A tyrosine projects from a largely hydrophobic helix in the target, a nonsense-mediated mRNA decay protein from Strongyloidea, identified by orthology to a C. elegans protein. The binder studied here was a 69-residue minibinder with two helices. Every structure and binding outcome described was computed, and none was measured.

Target sequence: MRLSPIENRRGTLKQDGSTPAAKPTPATTECKARSCCATLKEIILSPTWSNFLIPTTIGIIVYVLYKGLFKSIMDRVAKYCRSLRKIYDQEGINSSQAVLVRKKIRRILSELAESDENAHALEIFWRTSYYDPLTKLRREKRVDDNWFNVMVSVFCGELQCMLAESPRHAAMYNLYLGDLHRCV

Starting binder: TEEEELRRQLRRLLRRLLRLLQLLRRALQRGGDDDDDDDIDDLLEAIIRIVKQIRKIVKKIIKIIIKKR

Computed backbone of the complex, before any changes:
Amino acid sequence: MRLSPIENRRGTLKQDGSTPAAKPTPATTECKARSCCATLKEIILSPTWSNFLIPTTIGIIVYVLYKGLFKSIMDRVAKYCRSLRKIYDQEGINSSQAVLVRKKIRRILSELAESDENAHALEIFWRTSYYDPLTKLRREKRVDDNWFNVMVSVFCGELQCMLAESPRHAAMYNLYLGDLHRCV
Amino acid sequence: TEEEELRRQLRRLLRRLLRLLQLLRRALQRGGDDDDDDDIDDLLEAIIRIVKQIRKIVKKIIKIIIKKR
């Protein structure tokens, strides 16, 4: 896989990258997901379905599929977070589009509420979509204090909804709520 | 028997999972941002629910098998 040969950074040519580059080369996870699906098909069609080892094998295959699904979910969260930053730059943090996209991200993250693996995604969402935008506005000092406090209250309400939906991460949400209260 | 019923339920859930995964693959290949984004998110949610159900049933079947042995 030679996507980035030296000529690549040449400003020489824009090319193009022909780094073959725009290839959506699926990670190893994608290859494993296809293999898992093929294996599940063979098991379902097999006349030896009642074999003692088959349930354990299904458990492993479904676990591998779940790990691949987790990556897909994280890619979508990252996509929506990038879109949200563009919306913040163009329309502001209180625009109707910003509210809708934050709600989409919260919906996706609530599906992961029972997994420690989603704590990293939650931290990124908090920092990039709530904390950093607010502290940037505070630093700019042109923001009306009343409007800023309303936005903090709106963000607190959104975090409280997440806390209610995902008590497993209550410690993280309570820290975030504390951080928001300190901004007022 | 209870084990036979659980295995039949597992087979039904696995078939539904495979269908949802195929729909997800098709949706990801289309790559649209508008209507496809909501479809992809709905598919992911449905698949996660099925995966949780399958894991629960597999644990029950394994527990029954271990008791017999």

The binder's first helix lay against target Cys37, Ile44 and Trp49. Its second ran from basic target residues, including Arg76 and Arg107, past that tyrosine, Tyr66, to Pro55. Each trial mutated the incumbent, the best binder so far.

## Trial 1: R11P and I48N

With R11P and I48N, the target was predicted to be held far more weakly. Binder Arg11, in the first helix, had hydrogen-bonded to the backbone of target Ile44 and rested on Trp49; binder Ile48, in the second, had touched target Ile73. No reliable bound structure emerged. Proline disrupts helices and asparagine suits hydrophobic surfaces poorly, so either could have been responsible. Both were discarded.

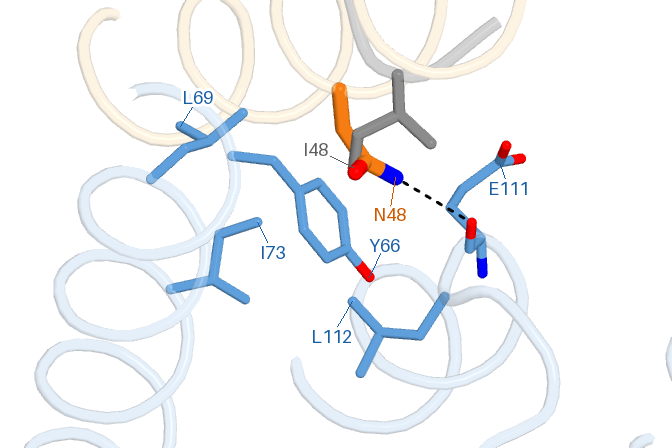
I48N near target Tyr66, Leu69 and Ile73, with the old side chain gray, the new one orange and target residues blue. Only one of the repeated predictions is pictured each time, with dashes for its possible hydrogen bonds; the text goes by what most predictions agree on, which may be fewer bonds.

## Trial 2: R15N and E45D

R15N and E45D left the binder's predicted potency about the same. Shortening binder residue 15 nearly removed its contact with target Ile44. In the second helix, Asp45 touched target Leu112, giving up glutamate's salt bridge to Arg107 but escaping the like charge of Glu111. These effects may have cancelled, and the incumbent remained.

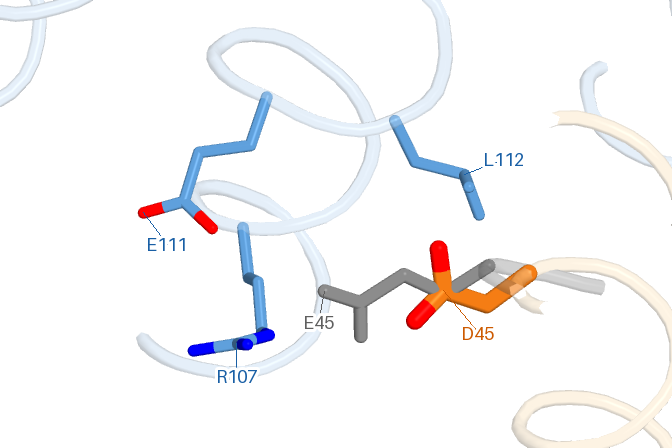
E45D beside target Arg107, Glu111 and Leu112.

## Trial 3: I48Y and R55M

Introduced together, I48Y and R55M were a predicted improvement for binding. Where binder Ile48 had reached only target Ile73, tyrosine also met Tyr66, Phe70 and Leu112. Two turns along, Met55 settled against target Val62 and Tyr66, whereas arginine had merely grazed Val62. Both plausibly buried more hydrophobic surface, although their contributions could not be separated. Both were carried forward.

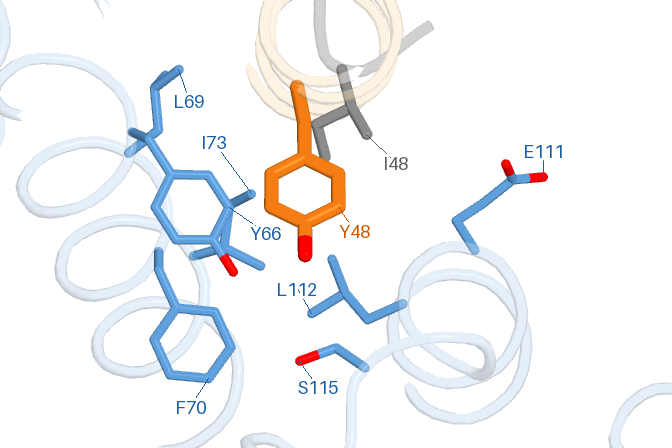
I48Y among target Tyr66, Phe70, Ile73 and Leu112.

## Trial 4: L18F and V51A

Relative to the incumbent, L18F and V51A hardly altered the modelled association. Binder Leu18 had fitted against target Cys37, Lys41 and Ile44, but phenylalanine found no lasting partner. Ala51 kept target Tyr66 while losing Val62, Leu65 and Leu69. New contacts from binder Met55 to target Tyr63, and binder Val58 to target Gly59, may have compensated. Neither mutation was kept.

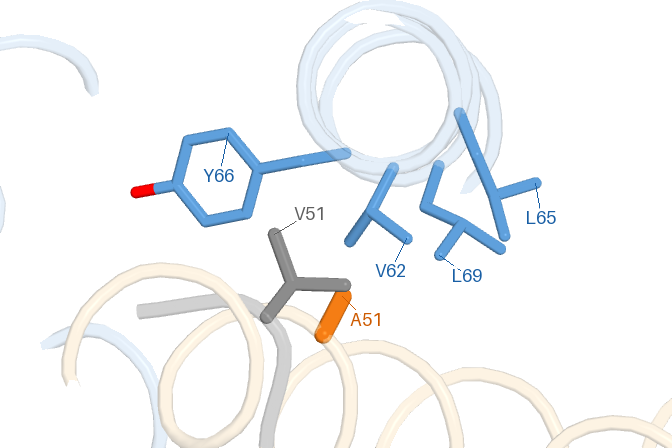
V51A facing target Val62, Leu65, Tyr66 and Leu69.

## Trial 5: D33S and E45I

The predicted effect of D33S and E45I on binding was favorable. Binder residue 33, in the loop, made no stable contact in either form. Ile45 lost the salt bridge to target Arg107 but lay against Ile108 and Glu111. Replacing an acid near Glu111 with a hydrophobic group was the likelier explanation, though the loop mutation was not tested alone. Both entered the incumbent.

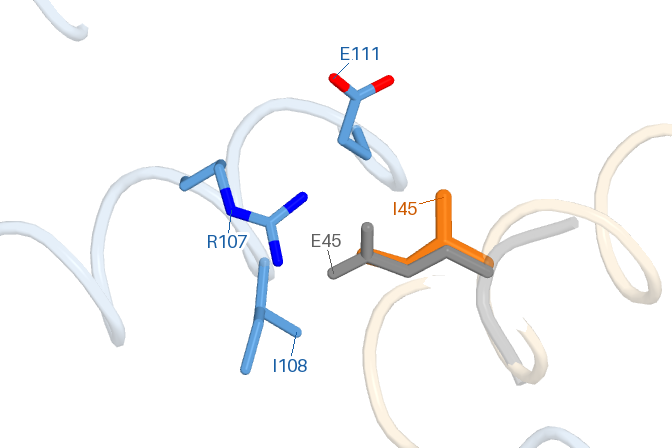
E45I beside target Arg107, Ile108 and Glu111.

## Trial 6: L28R and Y48K

Were L28R and Y48K adopted, the target would be held more weakly, according to the prediction. Binder residue 28, previously unengaged at the end of the first helix, gained a hydrogen bond to target Ser72. Lys48 formed a salt bridge with target Glu114 and retained Leu69 and Leu112, but lost Tyr66 and Ile73. Binder residues 45, 51 and 55 also shed hydrophobic contacts. The polar gains apparently could not replace the ring's packing, and the pair was dropped.

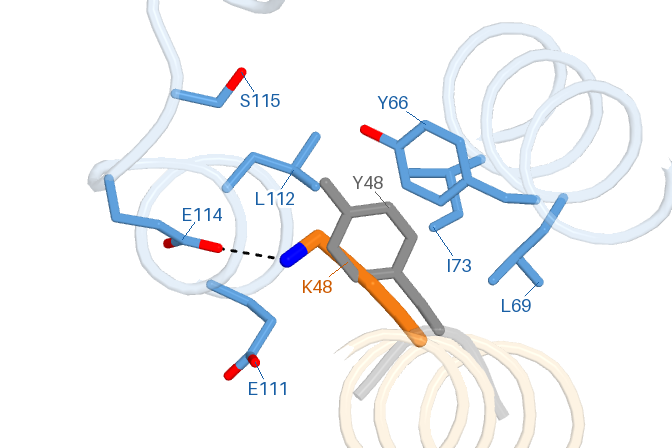
Y48K among target Tyr66, Leu69, Ile73, Leu112 and Glu114.

## Trial 7: L28E and D34E

L28E and D34E rendered the binder neither more nor less potent in the prediction. These positions flanked the binder's loop and had no persistent target contact before or after, which probably explained their tolerance. The incumbent stood.

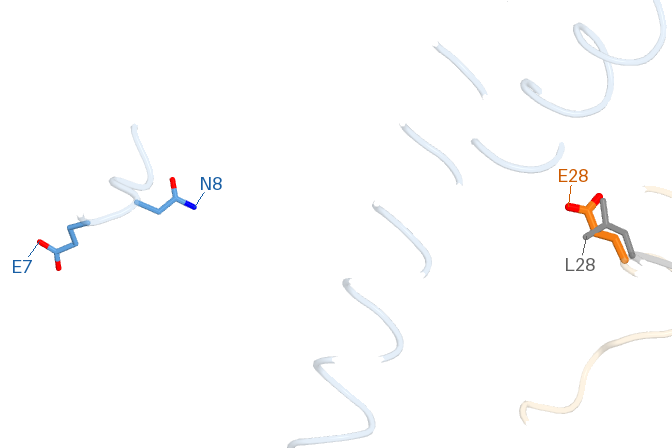
L28E with target Glu7 and Asn8.

## Trial 8: L28I and M55L

In this binder, L28I and M55L were computed to be neutral for binding. Residue 28 again stayed unengaged. Binder Leu55 preserved methionine's contacts with target Val62 and Tyr66 and added Gly59 and Tyr63, suggesting that either hydrophobic side chain sufficed. Neither mutation was retained.

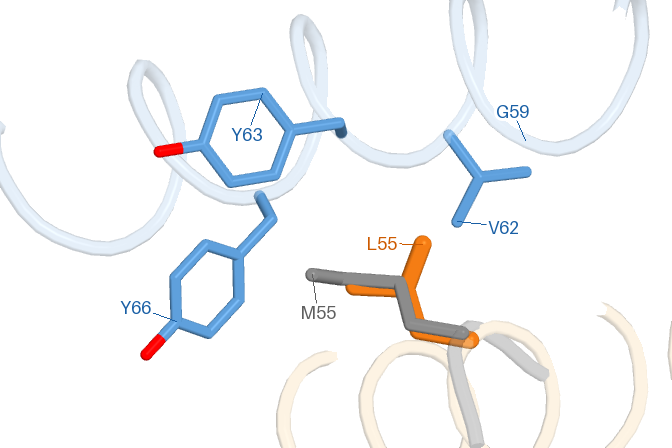
M55L against target Gly59, Val62, Tyr63 and Tyr66.

## Trial 9: D41Q and I62S

D41Q and I62S weakened the predicted association. Binder Asp41 had formed a salt bridge with target Arg76 and a hydrogen bond with Tyr80; glutamine merely leaned on Arg76 and Ile108. Binder Asp38 took over bonding to Tyr80, but binder Asp42 lost its bridge to target Arg107. Binder residue 62 only brushed target Pro55 in either form, so the lost charge pairing seemed the likelier cause. Both were rejected.

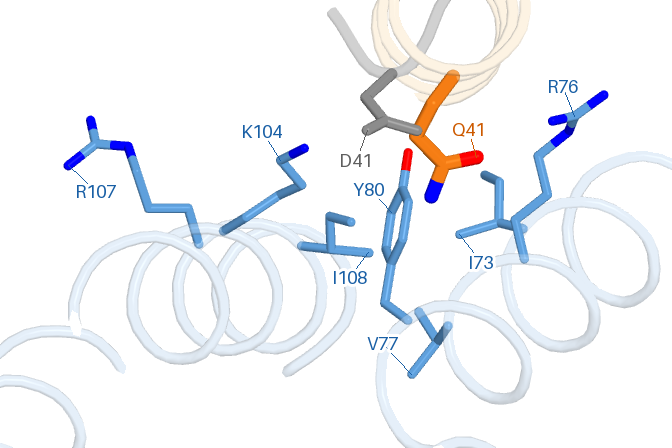
D41Q near target Arg76, Tyr80, Arg107 and Ile108.

## Trial 10: V51L and K52I

V51L and K52I had essentially no effect on computed binding. Binder Leu51 added target Leu69 to valine's partners, Val62, Leu65 and Tyr66, while residue 52 remained marginal. The first helix meanwhile lost contacts with target Leu65 and Ile44, so extra bulk may simply have redistributed the packing. The incumbent was unchanged.

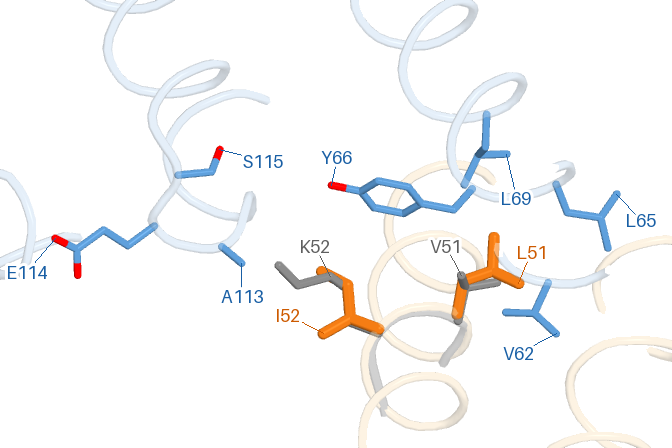
V51L and K52I near target Val62, Leu65, Tyr66, Leu69 and Glu114.

## Trial 11: R11K and I45Y

With R11K and I45Y, the binder was expected to hold the target more weakly. Binder Lys11 touched target Ile44 and Trp49 but lacked arginine's hydrogen bond to the Ile44 backbone. Binder Tyr45 kept target Ile108 and Glu111 and added Arg107. The lost bond or an awkwardly large ring could have been responsible; the contacts did not settle which. Neither was adopted.

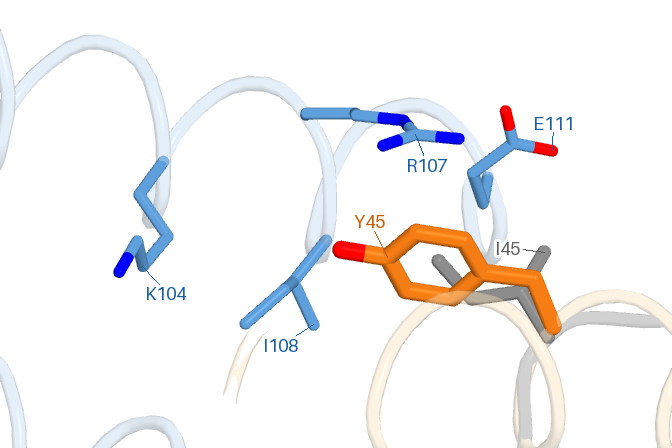
I45Y beside target Arg107, Ile108 and Glu111.

## Trial 12: R11A and I61M

R11A and I61M left the predicted potency much as it was. Binder Ala11 still touched target Trp49 without bonding to Ile44. Binder Met61 drew back from target Pro55, which binder Ile62 now engaged. The hydrogen bond thus appeared dispensable, pointing toward Tyr45 as the preceding trial's liability. The incumbent was kept.

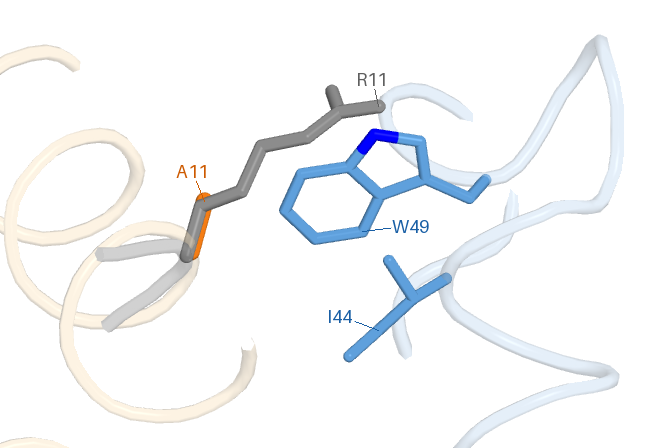
R11A near target Ile44 and Trp49.

## Trial 13: I47L and V51A

Introduced into the incumbent, I47L and V51A were a computed improvement for binding. Binder Leu47 touched target Leu69, as isoleucine had, while Ala51 retained only Tyr66. Binder Leu44 gained target Ser72 and Arg76, and binder Tyr48 formed a hydrogen bond to Tyr66. Leucine and alanine favor helices and may have helped this one settle. V51A had been neutral alongside L18F, however, so neither mutation could be credited alone. Both were carried forward.

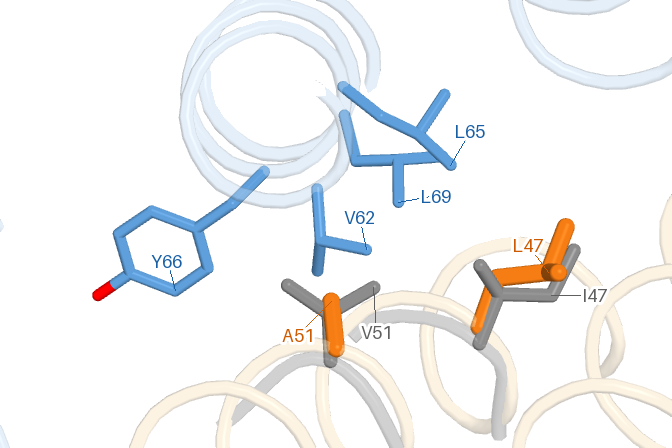
I47L and V51A facing target Val62, Leu65, Tyr66 and Leu69.

## Trial 14: R7F and D37W

R7F and D37W did not appreciably alter the predicted association. Binder residue 7 exchanged hydrogen bonds to the backbone of target Trp49 and Ser50 for packing on Trp49 and Pro55. Binder Trp37 rested on target Arg76, forfeiting aspartate's salt bridges to Arg76 and Lys79. Aromatic packing and new first-helix contacts may have offset the losses. Neither mutation was kept.

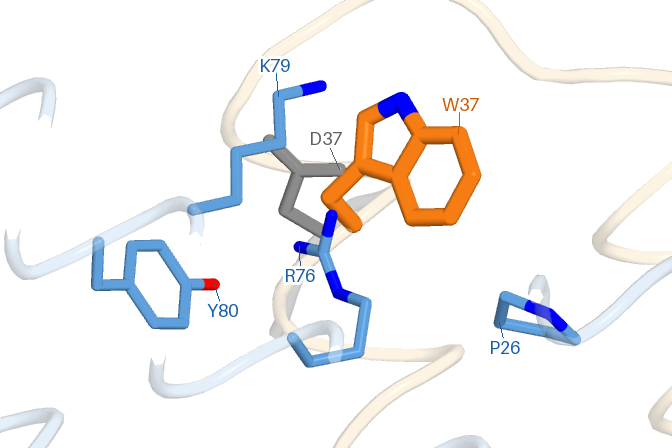
D37W near target Arg76, Lys79 and Tyr80.

## Trial 15: T1S and R7Q

T1S and R7Q had little effect on predicted binding. The binder's first residue stayed unengaged. Binder Gln7 preserved the hydrogen bond to the backbone of target Trp49 but lost Ser50, suggesting that this position did not need a charge. The incumbent remained.

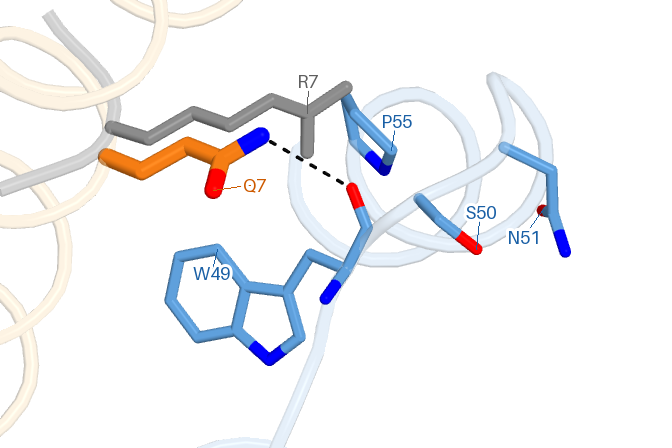
R7Q beside target Trp49 and Ser50.

## What the predictions favor

The best design came from trial 13 and carried D33S, E45I, I47L, I48Y, V51A and R55M. It was predicted to bind far better than the starting binder, with a confidently modelled interface.

Final binder: TEEEELRRQLRRLLRRLLRLLQLLRRALQRGGSDDDDDDIDDLLIALYRIAKQIMKIVKKIIKIIIKKR

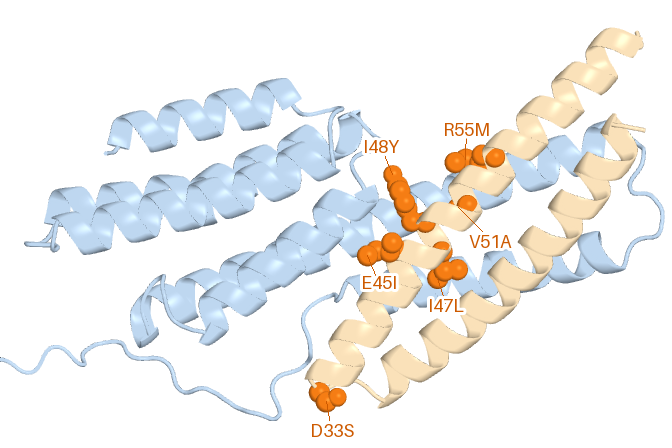
The final complex, with the target pale blue, the binder pale orange and side chains differing from the start as orange spheres.

The predictions favored a hydrophobic center on the binder's second helix: tyrosine at 48 against target Tyr66, Phe70, Ile73 and Leu112, isoleucine at 45 against target Ile108, and methionine or leucine at 55. Leucine at 47 paired well with alanine at 51, where extra bulk brought no evident gain. At the basic edge, they favored keeping binder Asp41 opposite target Arg76 and Tyr80. First-helix leucines covered the patch around target Cys37 and Ile44, while binder positions 7, 28 and 34 tolerated substitution.

Although mutations were always tested in pairs, the predictions argued against asparagine or lysine at binder position 48, tyrosine at 45, loss of the acid at 41, and proline within the first helix.